Designing a minibinder against a bacterial DUF7508 domain-containing protein

Target sequence: MGKMSKKLRATDSNVEKVPNTSGVYILNRGDKSKYVGSAGAGNLQNRIEQQLDEKRGITSFQYRKTGSEKEARALEKKYRDRINPEQKRI

Starting binder sequence: SNPLKEILKIARESPEYDKVIDVLDDILESGNLSREEIISLLRKAIKLVPENHPDGEIIISDLEEIIKFLENNPNGKEEFMKELYKVMGPQ

All structures and binding effects described here were computed, so however plausible they seem, they are predictions and not measurements.

Round 1. M88W/Q91E was disfavored by the calculation relative to the starting design, which remained the parent sequence. In binder helix 5, Trp88 kept methionine's packing and backbone hydrogen bond with target Arg29. At the binder's tail, Gln91 had packed against target Glu54 and hydrogen-bonded to its backbone, whereas Glu91 only grazed Glu54 and Arg56. Repulsion between the two glutamates may have contributed.

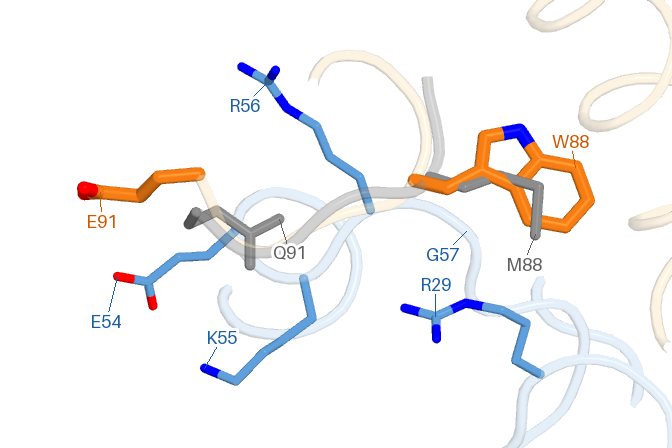
M88W and Q91E near target Arg29, Glu54 and Arg56, with old side chains gray, new ones orange and target residues blue. Here and below, any dashes link polar atoms that lie close in one sampled model; only those that persist from model to model count as bonds in the text.

Round 2. With L8D/K86E, predicted affinity decreased sharply, and the pair was dropped. Leu8 in binder helix 1 had rested on target Gly57, which the shorter, charged Asp8 hardly reached. Binder Ile21 also lost contact with target Thr59. Position 86, in helix 5, kept its backbone hydrogen bond to target Arg56, so poorer nonpolar packing was the likelier cause.

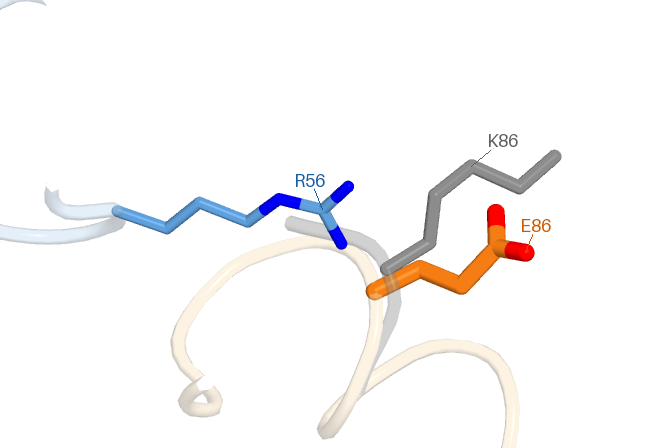
K86E beside target Arg56.

Round 3. P15E/M88F was expected to be a stronger binder and became the parent sequence. In the loop after binder helix 1, Glu15 packed against target Arg9 as proline had, while placing a negative charge nearby. Binder Phe88 kept its contacts with target Arg29 and added packing on Gly57, where the absence of a side chain can let a ring lie close. Either replacement could have supplied the gain.

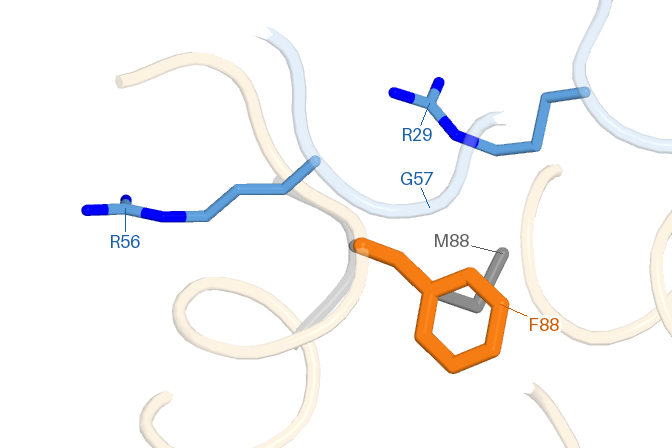
M88F among target Arg29, Arg56 and Gly57.

Round 4. The modelled interaction got stronger with S14Y/E16G, and both loop replacements were carried forward. Binder Tyr14, like serine, only brushed target Arg9, position 16 had no lasting contact, and binder Phe88 stopped packing on target Arg29. These contacts did not explain the gain. A flexible glycine may have helped the loop settle, since binder Glu15 formed a salt bridge with target Arg9 in this new parent sequence.

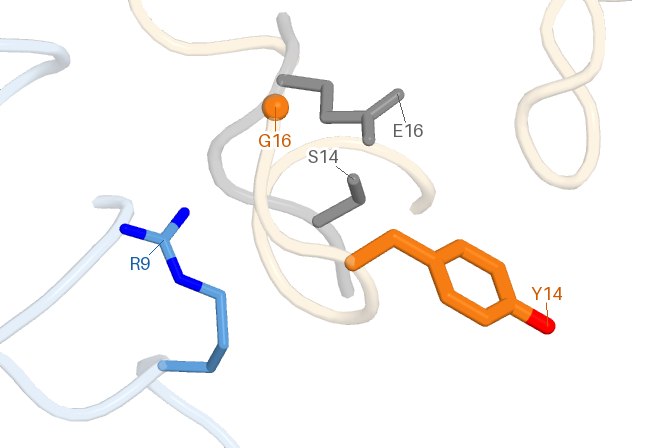
S14Y and E16G near target Arg9.

Round 5. Y14F/E15L was strongly disfavored by the calculation and was discarded. Phe14 in the binder loop gained a backbone hydrogen bond to target Arg9. Binder Leu15 still packed against that arginine but could not form glutamate's salt bridge, suggesting that packing alone was a poor substitute for charge pairing.

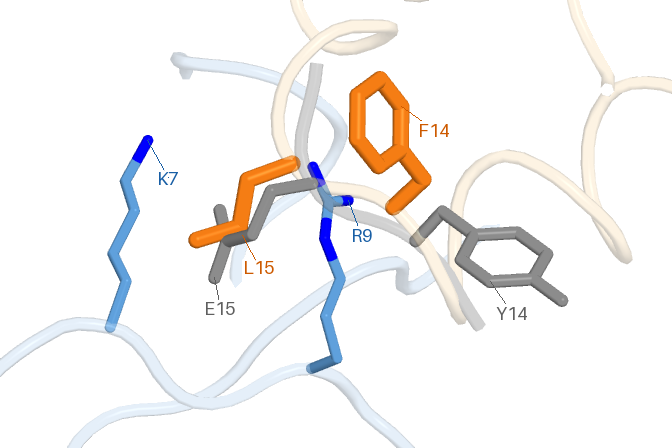
Y14F and E15L near target Lys7 and Arg9.

Round 6. Predicted affinity fell steeply with D18T/F88S, which was rejected. The model could not place this variant reliably. In the parent sequence, Asp18 of binder helix 2 had formed salt bridges with target Lys7 and Arg9, and binder Phe88 had covered target Gly57. Threonine lacks the charge and serine the nonpolar bulk, so two anchors were probably weakened together.

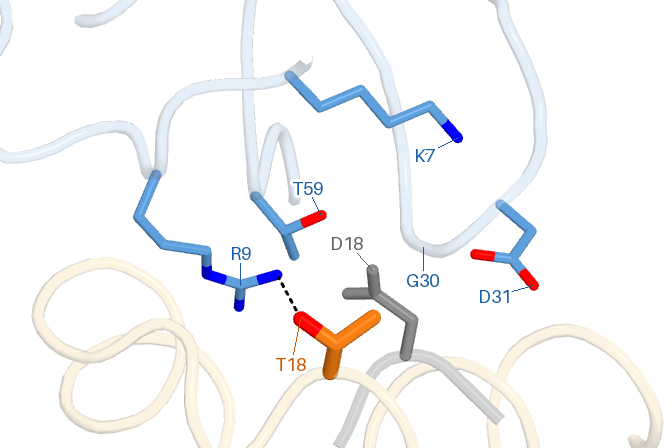
D18T near target Lys7, Arg9, Gly30 and Asp31.

Round 7. Y14S/E15P, which restored two starting loop residues, was expected to be a weaker binder and was not kept. Binder Ser14 remained at the fringe of target Arg9, and Pro15 packed against that arginine without a salt bridge. Binder Lys86 regained a backbone hydrogen bond to target Arg56. As in round 5, losing the acid at position 15 plausibly mattered.

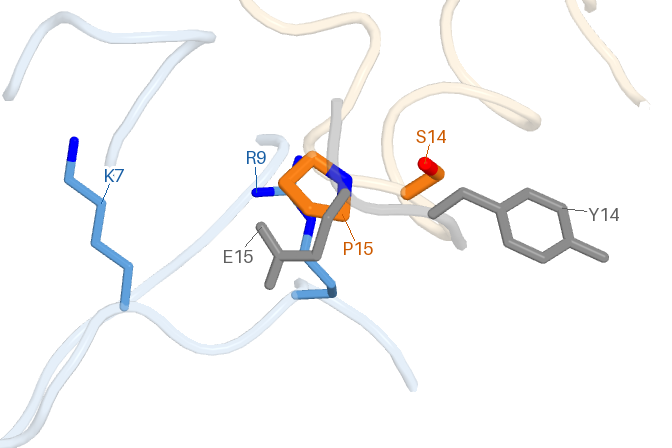
Y14S and E15P near target Lys7 and Arg9.

Round 8. S40A/D55N left predicted affinity essentially unchanged, and the parent sequence stayed. Neither binder position 40, in helix 3, nor position 55, in a loop, touched the target consistently before or after, which fitted the neutral result.

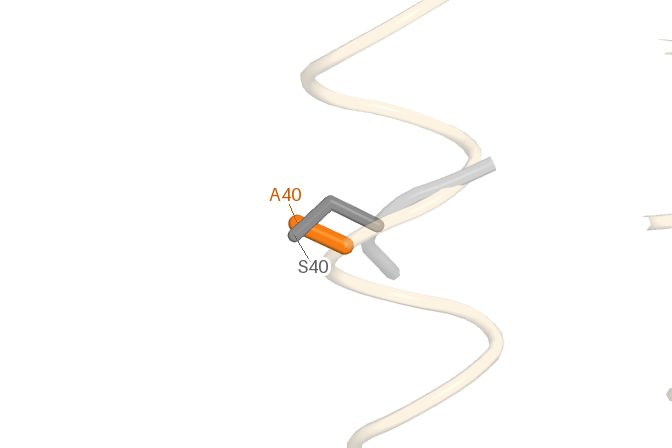
S40A, with no target residue close enough to be drawn.

Round 9. The modelled interaction became much weaker with D26K/E29D, and the pair was dropped. In binder helix 2, Asp26 had formed a salt bridge with target Lys32, but Lys26, sharing that residue's charge, made no lasting contact. The shorter binder Asp29 preserved glutamate's bridge to target Lys34 yet lay near the like charge of target Glu86. Both replacements appeared to worsen the charge match.

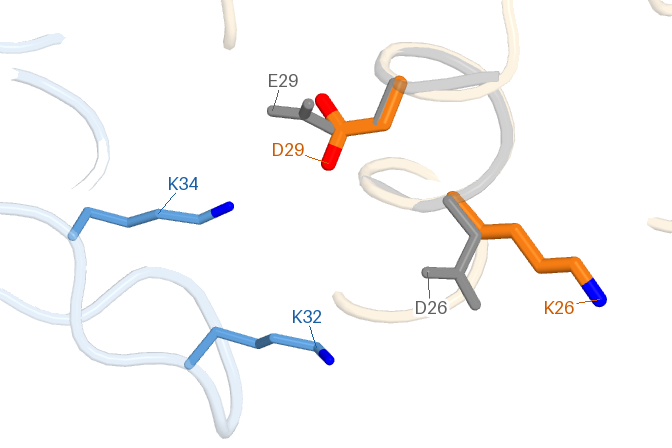
D26K and E29D near target Lys32 and Lys34.

Round 10. E13W/E15R was expected to be a far weaker binder and was set aside. No dependable complex emerged. Glu13 in binder helix 1 had only skimmed target Arg9 and Thr11, leaving tryptophan's effect unclear. At binder position 15, arginine replaced the salt-bridge partner of target Arg9 with a positive charge, a likely source of repulsion.

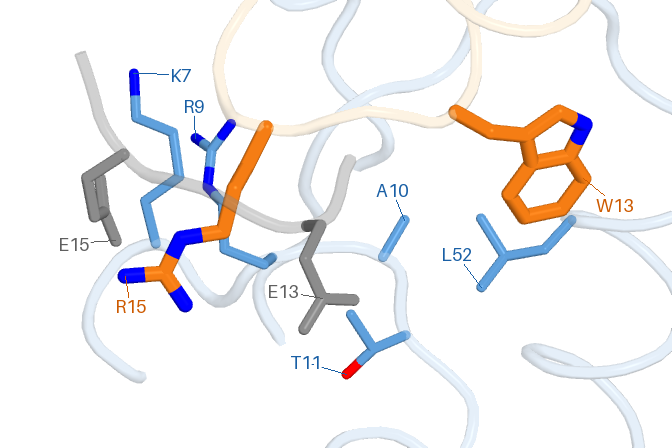
E13W and E15R, laid onto the parent sequence's pose, near target Lys7, Arg9 and Thr11.

Round 11. The calculation heavily disfavored L8K/R12P, and it was discarded. Its binding position was uncertain. In binder helix 1, Leu8 had packed on target Gly57, and Arg12 had hydrogen-bonded to the backbone of target Ile58. Lysine put a charge at the packing site, while proline could not donate that bond and may have distorted the helix.

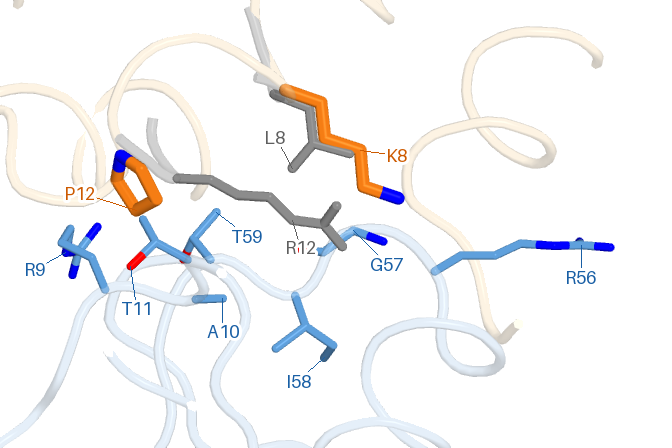
L8K and R12P, laid onto the parent sequence's pose, near target Gly57, Ile58 and Thr59.

Round 12. With A11G/D25E, predicted affinity decreased greatly, so neither replacement was kept. Asp25 in binder helix 2 had formed salt bridges with target Arg29, Lys32 and Lys34. The longer Glu25 added packing on Lys34 but lost Lys32, suggesting that reach mattered as well as charge. Binder Gly11 kept alanine's backbone hydrogen bond to target Arg9, though glycine may have loosened helix 1.

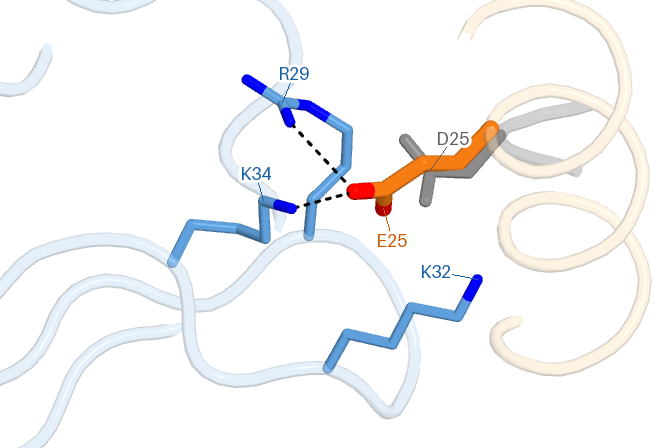
D25E among target Arg29, Lys32 and Lys34.

Round 13. D18S/K86H made the modelled interaction much weaker and was rejected. Binder Ser18 still packed on target Gly30 and replaced aspartate's like-charge approach to target Asp31 with a hydrogen bond, but it lost the salt bridges to Lys7 and Arg9. Binder His86 hydrogen-bonded to target Arg56, which lysine had scarcely touched. The lost bridges apparently outweighed these gains.

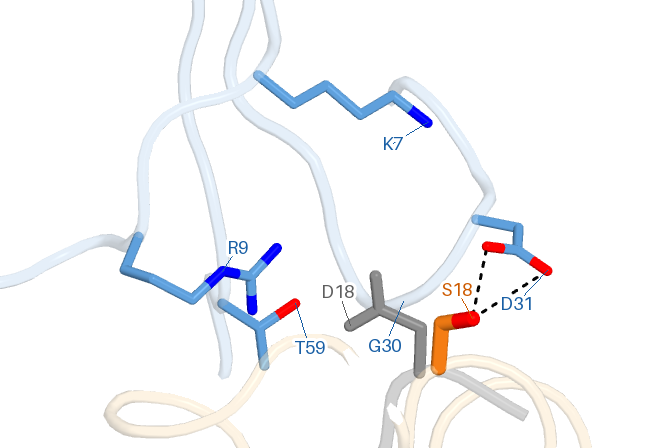
D18S near target Lys7, Arg9, Gly30 and Asp31.

Round 14. R12W/K86D was expected to be a much weaker binder and was dropped. The model found no trustworthy arrangement. Binder Lys86 had made only a glancing contact with target Arg56, so suspicion fell more on binder position 12, where a bulky, rigid tryptophan was unlikely to reproduce arginine's hydrogen bond to the backbone of target Ile58.

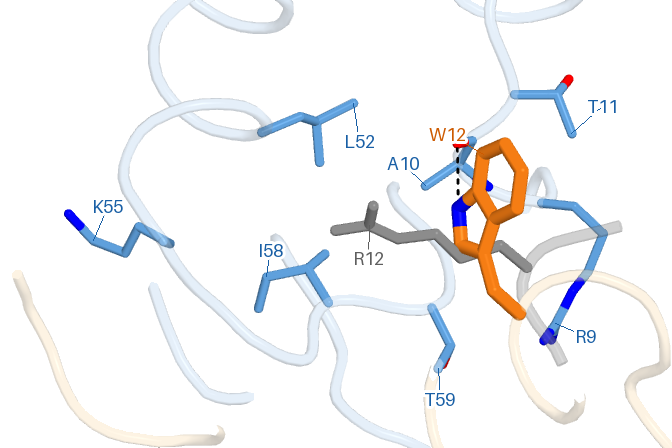
R12W near target Ala10, Lys55 and Ile58.

Round 15. A large decrease in predicted affinity followed R12L/Y85V, which was not retained. The complex was again poorly defined. Binder Leu12 had no side-chain donor for the backbone of target Ile58. Tyr85 in binder helix 5 had barely reached target Arg56, although exchanging it for valine could also have disturbed the binder's own fold.

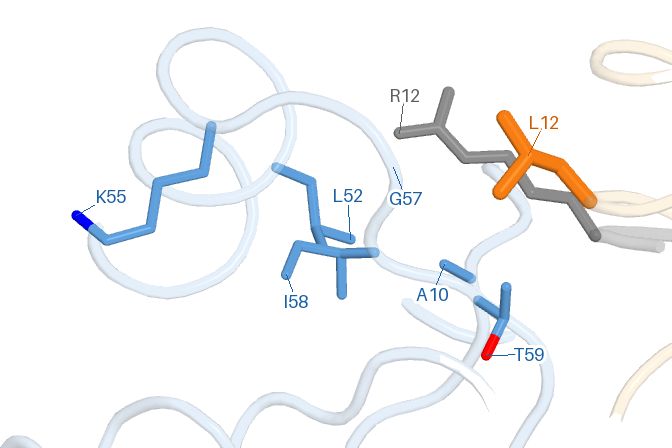
R12L near target Ala10, Gly57 and Ile58.

Round 16. D18H/F88E was strongly disfavored by the calculation and was discarded. It could not be positioned with confidence. Binder His18 lacked the negative charge that had paired with target Lys7 and Arg9, and Glu88 put a carboxylate where a nonpolar ring had met target Gly57. As in round 6, the two effects could not be separated.

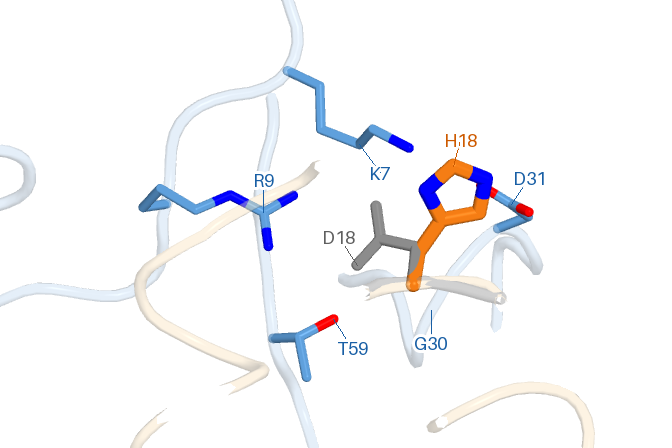
D18H, laid onto the parent sequence's pose, near target Lys7, Arg9 and Asp31.

Round 17. The modelled interaction got weaker with P3A/D22S, and the parent sequence stayed. Position 3, in binder helix 1, made no persistent target contact. In helix 2, Ser22 kept aspartate's hydrogen bond to the backbone of target Asp31 and removed a like-charge pairing, but lost the packing there. Binder Arg12 and Asp18 gained contacts with target Thr59. These mixed changes did not clearly explain the decline.

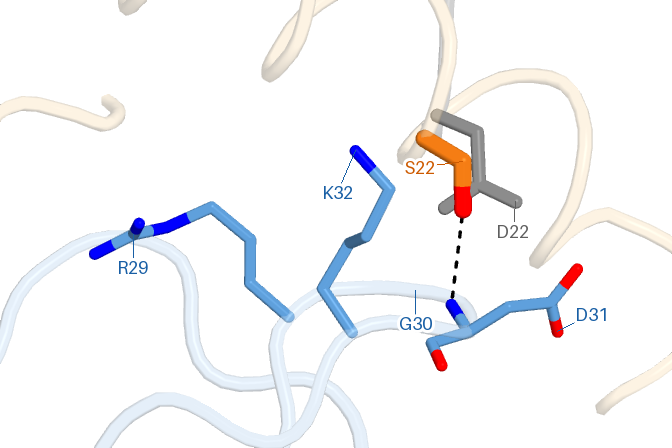
D22S near target Gly30, Asp31 and Lys32.

Round 18. Predicted affinity decreased substantially with R12K/I21Y, which was rejected. No reliable binding geometry was found. Binder Lys12 kept the positive charge but lacked the reach and multiple donors of the arginine that had bonded to target Ile58. Ile21 in binder helix 2 had nestled against target Arg29, Gly30 and Thr59, where tyrosine may have been too large.

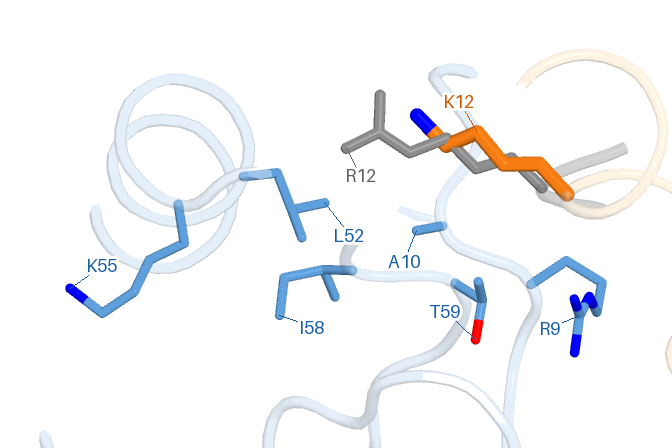
R12K near target Ala10, Ile58 and Thr59.

The best design came from round 4 and carried S14Y/P15E/E16G/M88F. It was expected to be a far stronger binder than the starting design, and its interface was predicted with confidence.

Final binder sequence: SNPLKEILKIAREYEGYDKVIDVLDDILESGNLSREEIISLLRKAIKLVPENHPDGEIIISDLEEIIKFLENNPNGKEEFMKELYKVFGPQ

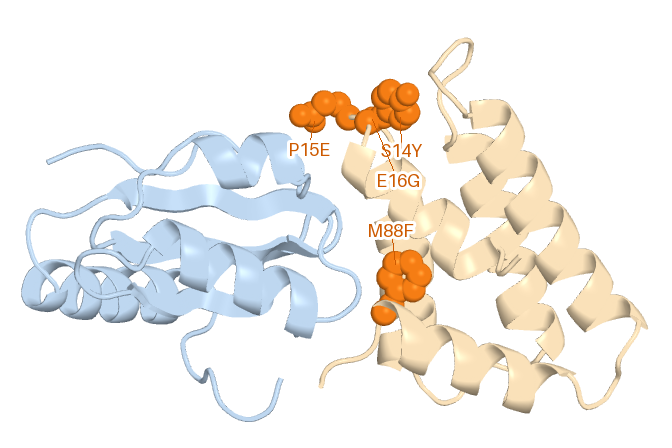
The whole final complex, with the target pale blue, the binder pale orange and side chains that differ from the start as orange spheres.

Because replacements came in pairs, lessons about single positions remained inferences. The predictions favored a binder that presented acids to two positive patches on the target. Binder Glu15 and Asp18 served the patch formed by target Lys7 and Arg9, while binder Asp25, Asp26 and Glu29 served target Arg29, Lys32 and Lys34. Between these groups, binder Lys19 and Asp22 engaged target Asp31.

The predictions also favored compact nonpolar side chains at binder positions 8 and 21 and phenylalanine at 88, covering the target surface around Gly30, Gly57 and Thr59. Binder Arg12 supplied a hydrogen bond to the backbone of target Ile58, and every variant lacking it lost a well-defined complex. The backbones of binder Ala11, Val87, Phe88 and Pro90 added further hydrogen bonds, while Tyr14 and Gly16 may have helped by shaping their loop.

The changes to avoid, according to these calculations, were neutralizing or reversing the interface acids, altering their length at positions 25 and 29, replacing Arg12, putting polar or charged groups at 8 or 88, and adding bulk at 21.